# Mutating a minibinder against a Nocardia YbaB/EbfC protein

The target is a YbaB/EbfC family nucleoid-associated protein from Nocardia.

Target sequence: MVITGEPARTDEMLLEQVDTLLMAFGVRRERMRELLDDLDRLRVEAVSDDGLVRVVVDADGAVVRTEVGAAALTGPSEALGAAFTEAAREAAAAARGRCAELLALLGSHVPVAGAEAALR

Starting binder sequence: SYFDVVDDFIADLGRIIDRFDRVMEKLPDSEEAERARREVAEERPEVFKDVRELIRRVRRMEQ

Folding the sequences together gives this model.
């Protein structure tokens, strides 16, 4: 009885595992890259209650744009400062929510069945 | 929680890399094996960079 076919079959199984692991790795890498790209492009705006101050933040909550309506410039400077603070805080809070939604998409993956078997 | 999802994702990547390394230790040298090693070696630094960035962003969300 010759069992020389066992070595060839074992190598074939290992190569199939390699291919499965490369595919599983690539899918996850692309998903992570897409998420990071989405976070880099994220812009969230908020407007003060009086409608006169608009603030845009990035994913980190950093202000990247501010727009002040002309009517805001005729009021007290303290009110303008408060409106900016309000809009900036609101935009940052909304950005955190959007980031959480994007991060949750990582949890929607389904393991590749062959990859799970290979990981045993 | 969202942070648990990220931790699970990173752990899953680690398991895949660890299993890949173990399989490659058993595999006889061949053109197929060398191509697979080279592919992962070229991608691994970029993946680690992206993982570090993902961790940084999650930590900022915890502030």

All structures and outcomes here are computed rather than measured, so real binding may differ.

1. Would V47L with D50F make the binder better? Probably not; predicted binding is worse. On the binder's second helix, L47 keeps valine's contacts with target F25 and R29 and adds M32. F50 spreads over more of the target but gives up aspartate's salt bridge to target R33. The extra bulk may not repay that loss, though either mutation could be responsible. The starting design remains the reference, the best design so far.

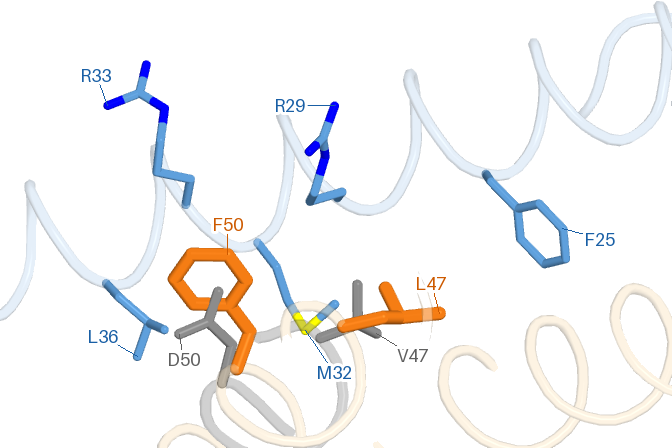
Binder mutations V47L and D50F, with old side chains in gray and new ones in orange, beside target F25, R29, M32, R33 and L36 in blue. Each close-up shows one of several predicted models, with close polar atoms joined by dashes; a bond that most other predictions lack is treated as absent in the text.

2. How would F9Y with D50E change the interaction? It is predicted to weaken it. The binder settles into a different pose: position 9, on its first helix, leaves target R28, M32 and L106 for L22 and R29. Binder position 50 loses its salt bridge to target R33 and lands near target E116, where like charges may repel. Neither mutation can be blamed alone, and the reference stays.

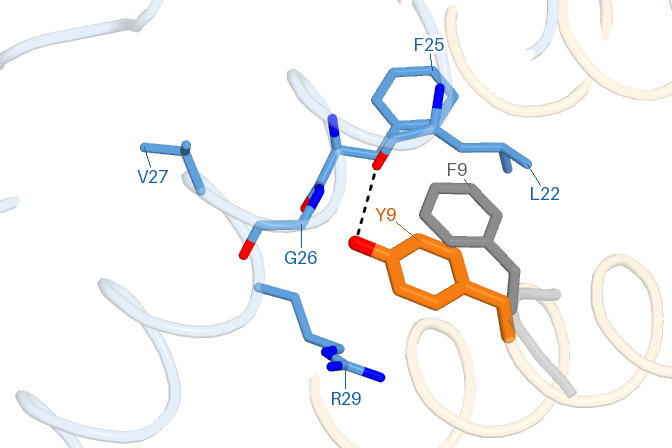
F9Y, with the old binder laid onto the new pose, near target L22, F25 and R29.

3. True or false: D12S with R19Q changes binding very little. False; predicted binding improves. On the first helix, S12 replaces a salt bridge to target R28 with hydrogen bonds to target R28 and E116. Q19 still lies against target L21 and L119, while its hydrogen bond moves from the backbone of target A118 to that of L119. Neutral polar groups may suit this patch, but the credit cannot be divided. This variant becomes the reference.

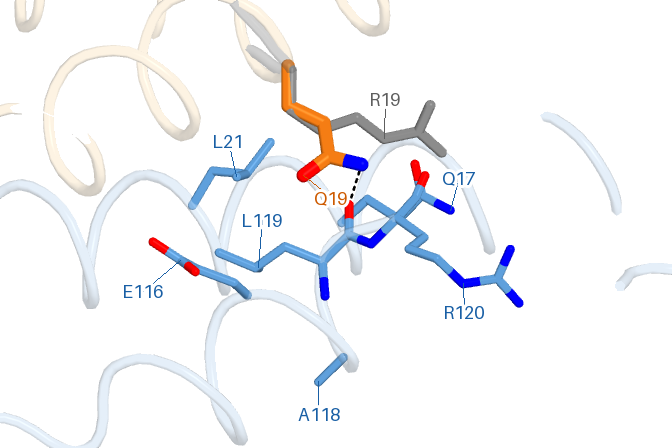
R19Q beside target L21, E116, A118 and L119.

4. Does L13F with F20V make this a weaker binder? Yes, it is predicted to be weaker. Both sit on the first helix. The larger F13 extends beyond target F25 and R28 to R29 and M32, while the smaller V20 keeps target L21 but loses L22. Crowding at one site or lost hydrophobic cover at the other could explain the decline. Neither mutation is kept.

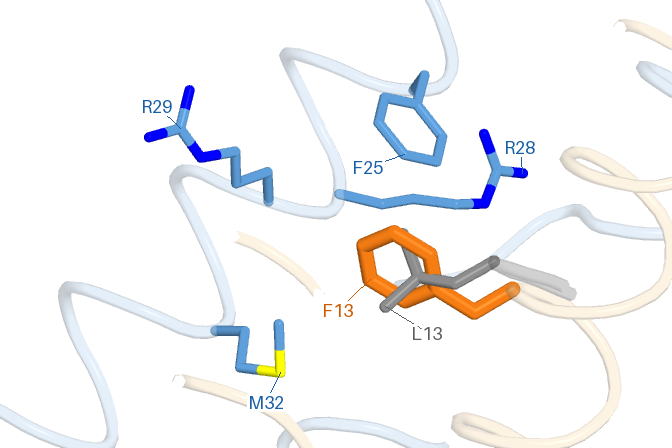
L13F beside target F25, R28, R29 and M32.

5. R57G with R60H: good idea or bad idea for binding? Bad idea, by the prediction; binding drops sharply. In the reference, these arginines near the end of the second helix both form salt bridges with target D60, and R57 also pairs with target D40. The variant cannot be placed reliably on the target, so its contacts are unknown. Lost positive charge is a plausible cause, and glycine may also loosen the helix. The arginines stay.

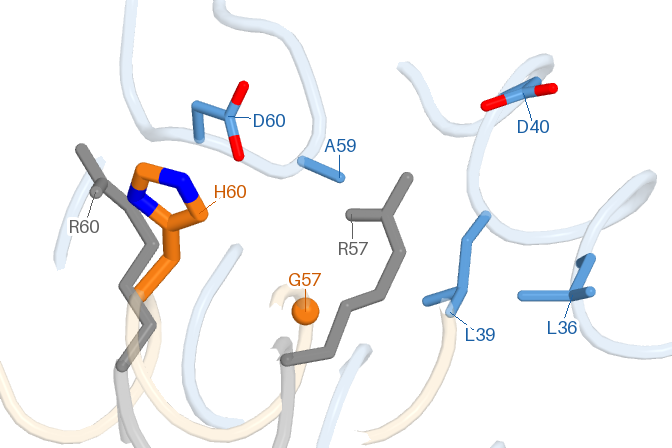
R57G and R60H with target L39, D40 and D60.

6. Does R15E sacrifice binding strength? No, predicted strength is preserved. Binder R15, on the first helix, forms a salt bridge with target E116, whereas glutamate finds no lasting partner. That bridge appears dispensable, perhaps because water satisfies these charges about as well as they satisfy each other. With no gain, the reference stays.

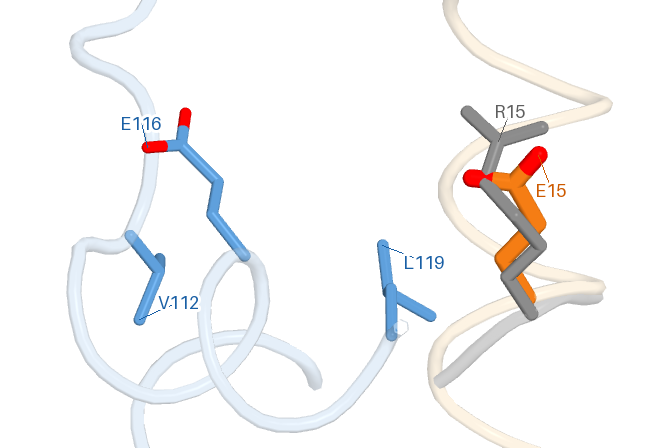
R15E near target V112, E116 and L119.

7. Would F9L with F20H make the binder better? Probably not; predicted binding is far worse. In the reference's first helix, F9 rests against target R28, M32 and L106, and F20 against target L21 and L22. No dependable arrangement emerges for the variant. Leucine may fill the first site poorly, and histidine may be too polar for the second, but these remain guesses. Both are dropped.

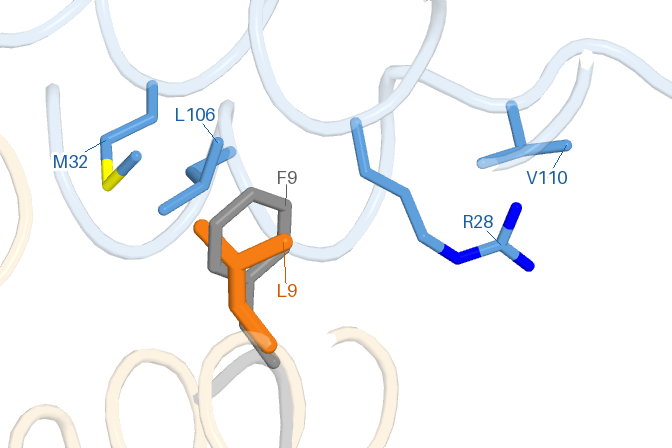
F9L with target R28, M32, L106 and V110.

8. How would P28R change the interaction? It likely wouldn't, according to the prediction. Binder P28, in the loop between the helices, touches target D11. Arginine turns that contact into a salt bridge and also reaches target P7. A charge pair at the edge of the interface may earn too little to offset restraining a long, flexible side chain. The reference keeps proline.

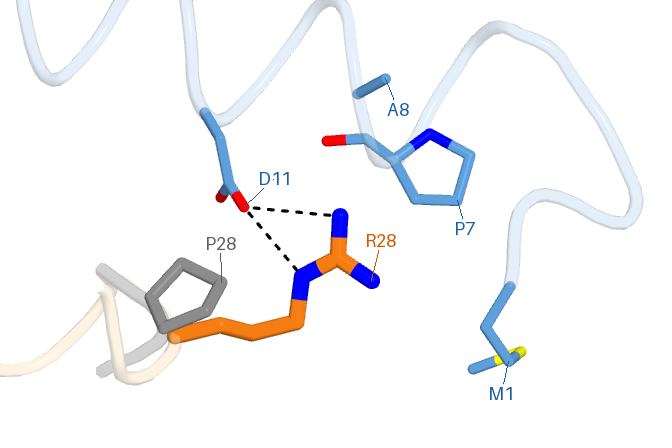
P28R beside target P7 and D11.

9. True or false: F9Y alone changes binding very little. False; predicted binding improves. Tyrosine preserves the ring's contacts with target R28, M32 and L106 and adds a hydrogen bond to the backbone of target R28, which plausibly explains the gain. This casts suspicion on D50E in variant 2, although that binder also differs at positions 12 and 19. F9Y joins the reference.

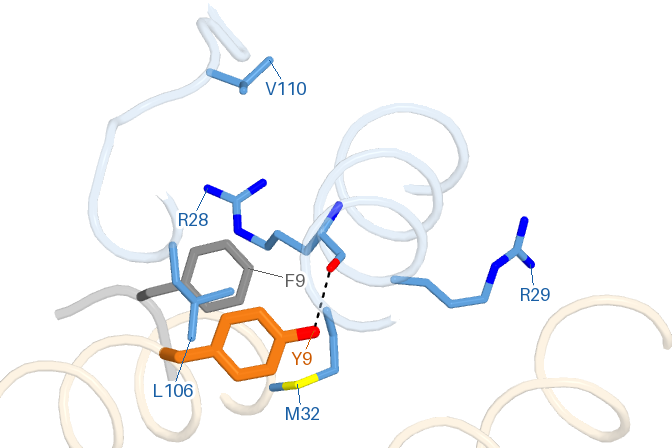
F9Y beside target R28, M32 and L106.

10. Does V5H make this a weaker binder? No, modelled binding is essentially unchanged. Near the start of the first helix, valine touches target L106, while histidine meets target L103 and A104. One contact patch seems to substitute for the other, suggesting some tolerance here. Valine stays in the reference.

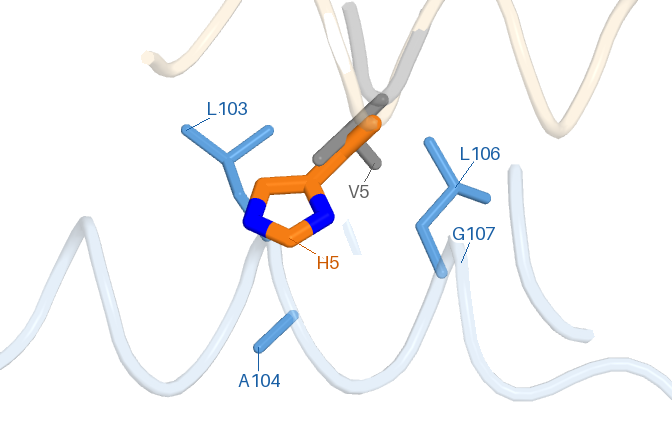
V5H beside target L103, A104 and L106.

11. V5F with L13S: good idea or bad idea? Bad idea; predicted binding drops. F5 reaches target L103 and A104, just as histidine does. S13 hydrogen bonds to target R28 but loses leucine's packing against target F25 and R28. Since the same shift at position 5 is tolerated with histidine, the small, polar serine is the likelier culprit, though it is not tested alone. Neither is carried forward.

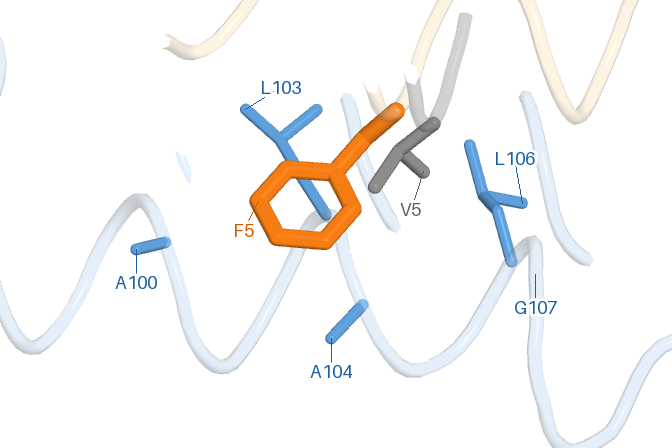
V5F beside target L103, A104 and L106.

12. Does E39V with E43Y sacrifice binding strength? No, strength is expected to hold. On the second helix, V39 settles against target L22, which glutamate only grazes. Y43 maintains contact with target F25 and R29 but loses the salt bridge to R29, which now pairs with binder E46. That replacement and the added packing may offset the loss. The reference is unchanged.

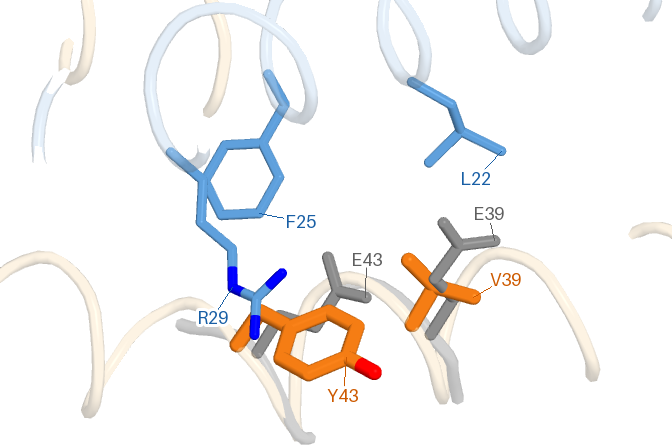
E39V and E43Y beside target L22, F25 and R29.

13. Would P28L make the binder better? Probably not; it looks worse in the prediction. Leucine touches target D11 as proline does, while distant binder R57 loses its contacts with target L36. The local contacts do not explain the decline. Possibly leucine gives up proline's rigidity without offering the polar partnership that arginine provides. Proline stays.

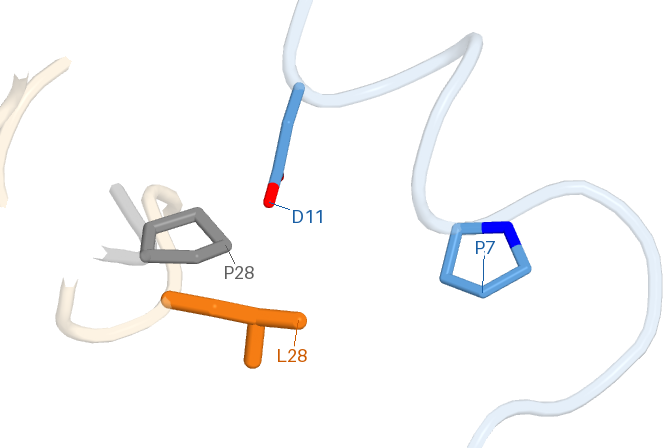
P28L beside target P7 and D11.

14. How would Y2M with S12D change the interaction? It is predicted to strengthen it. At the start of the first helix, M2 loses tyrosine's hydrogen bond to the backbone of target R96, but keeps target A100 and L103 and adds C99. Flexible methionine may fit this nonpolar patch better. S12D restores the original aspartate and its salt bridge to target R28. Either could drive the gain, and both enter the reference.

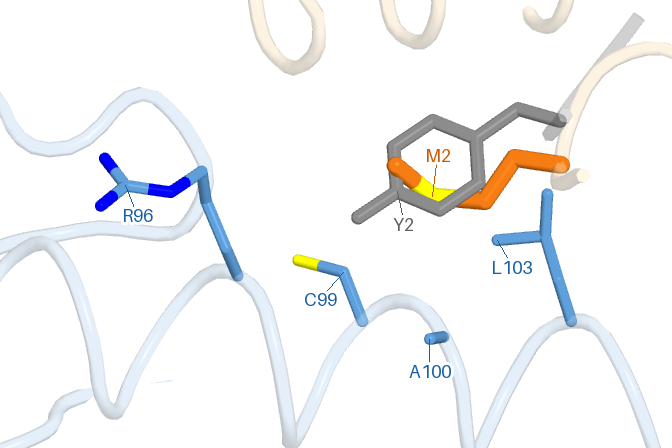
Y2M beside target R96, C99, A100 and L103.

15. True or false: V23L with M61I changes binding very little. True, as modelled. Late in the first helix, L23 trades target L14 for V18 and L21. At the end of the second, I61 keeps target C99 but exchanges target L39 and A59 for R96. Both side chains remain hydrophobic and seem to redistribute their packing without improving it. Neither is kept.

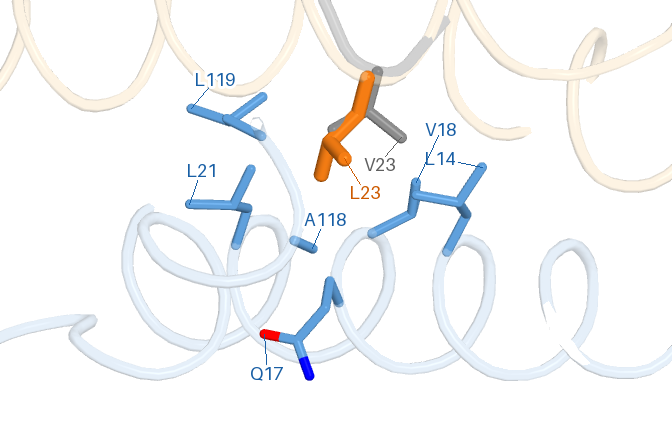
V23L beside target L14, Q17, V18, L21 and L119.

16. Does P28S with M61I make this a weaker binder? No, predicted binding is about the same. In the binder's loop, serine hydrogen bonds to target D11, which proline only touches, and I61 again meets target R96 and C99. This fits the idea that a polar partner for D11 can stand in for proline, although the two mutations could mask each other. The reference stands.

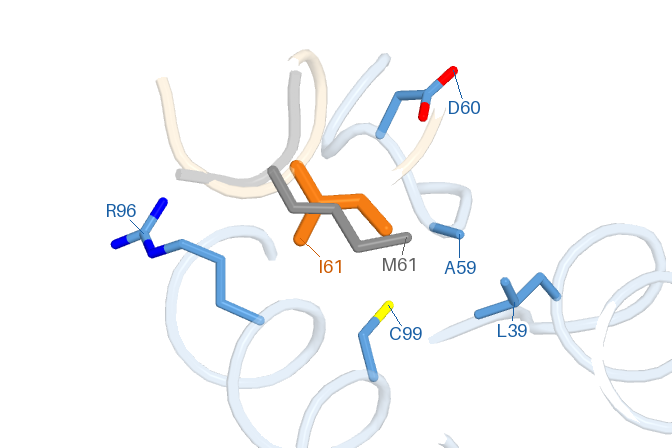
M61I beside target L39, A59, R96 and C99.

17. L27V: good idea or bad idea for binding? Neither, really; predicted binding holds steady. Leucine in the binder's loop rests against target L14 and L15, while the shorter valine only brushes these and target V18. Close packing at this position therefore seems to contribute little. The mutation is not kept.

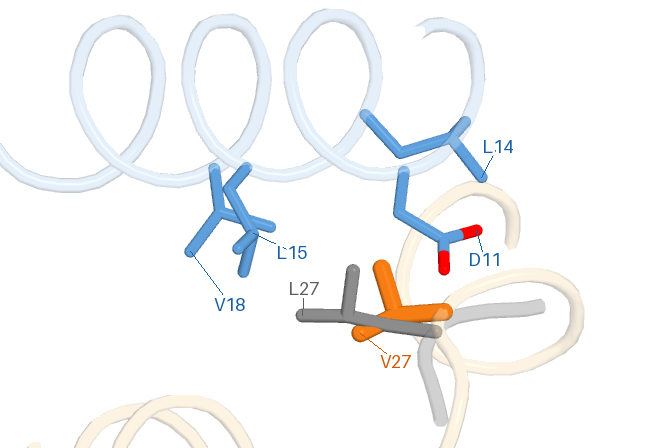
L27V near target L14, L15 and V18.

The best design overall is variant 14, which is predicted to bind far better than the start. It carries Y2M, F9Y and R19Q, with position 12 back at its original aspartate.

Final binder sequence: SMFDVVDDYIADLGRIIDQFDRVMEKLPDSEEAERARREVAEERPEVFKDVRELIRRVRRMEQ

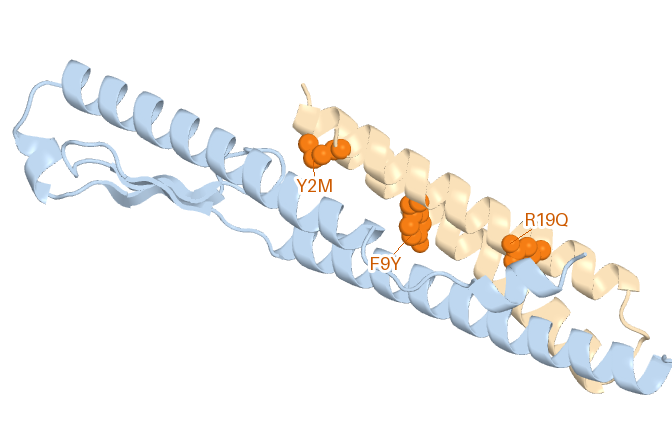
The final complex, with the target in pale blue, the binder in pale orange and the side chains that differ from the start as orange spheres.

What does this target want from a binder? The predictions favor a long hydrophobic face with well-placed polar groups. On the binder's first helix, the clearest preference is tyrosine at position 9, whose ring meets target M32 and L106 while its hydroxyl reaches the backbone of target R28. Binder L13, I16, I17 and F20 cover the surface around target L22 and F25. Methionine at binder position 2 and glutamine at 19 also appear favorable, though each arrives with a second mutation. Position 12 can engage target R28 with either aspartate or serine.

On the second helix, the predictions favor keeping binder V47, D50 and L54 along the target stretch from F25 to L36, and positive charge at binder positions 57 and 60, opposite target D40 and D60. Binder positions 5, 15, 23, 27, 39, 43 and 61 each tolerate at least one substitution, and loop position 28 accepts proline or a polar partner for target D11.

The predictions argue against leucine at binder position 28 and, on the evidence of paired mutations, against enlarging 47 and 50, making 13 aromatic or small and polar, or shrinking 20. The largest predicted losses come from replacing both arginines at 57 and 60, and from removing the ring at 9 while making 20 polar.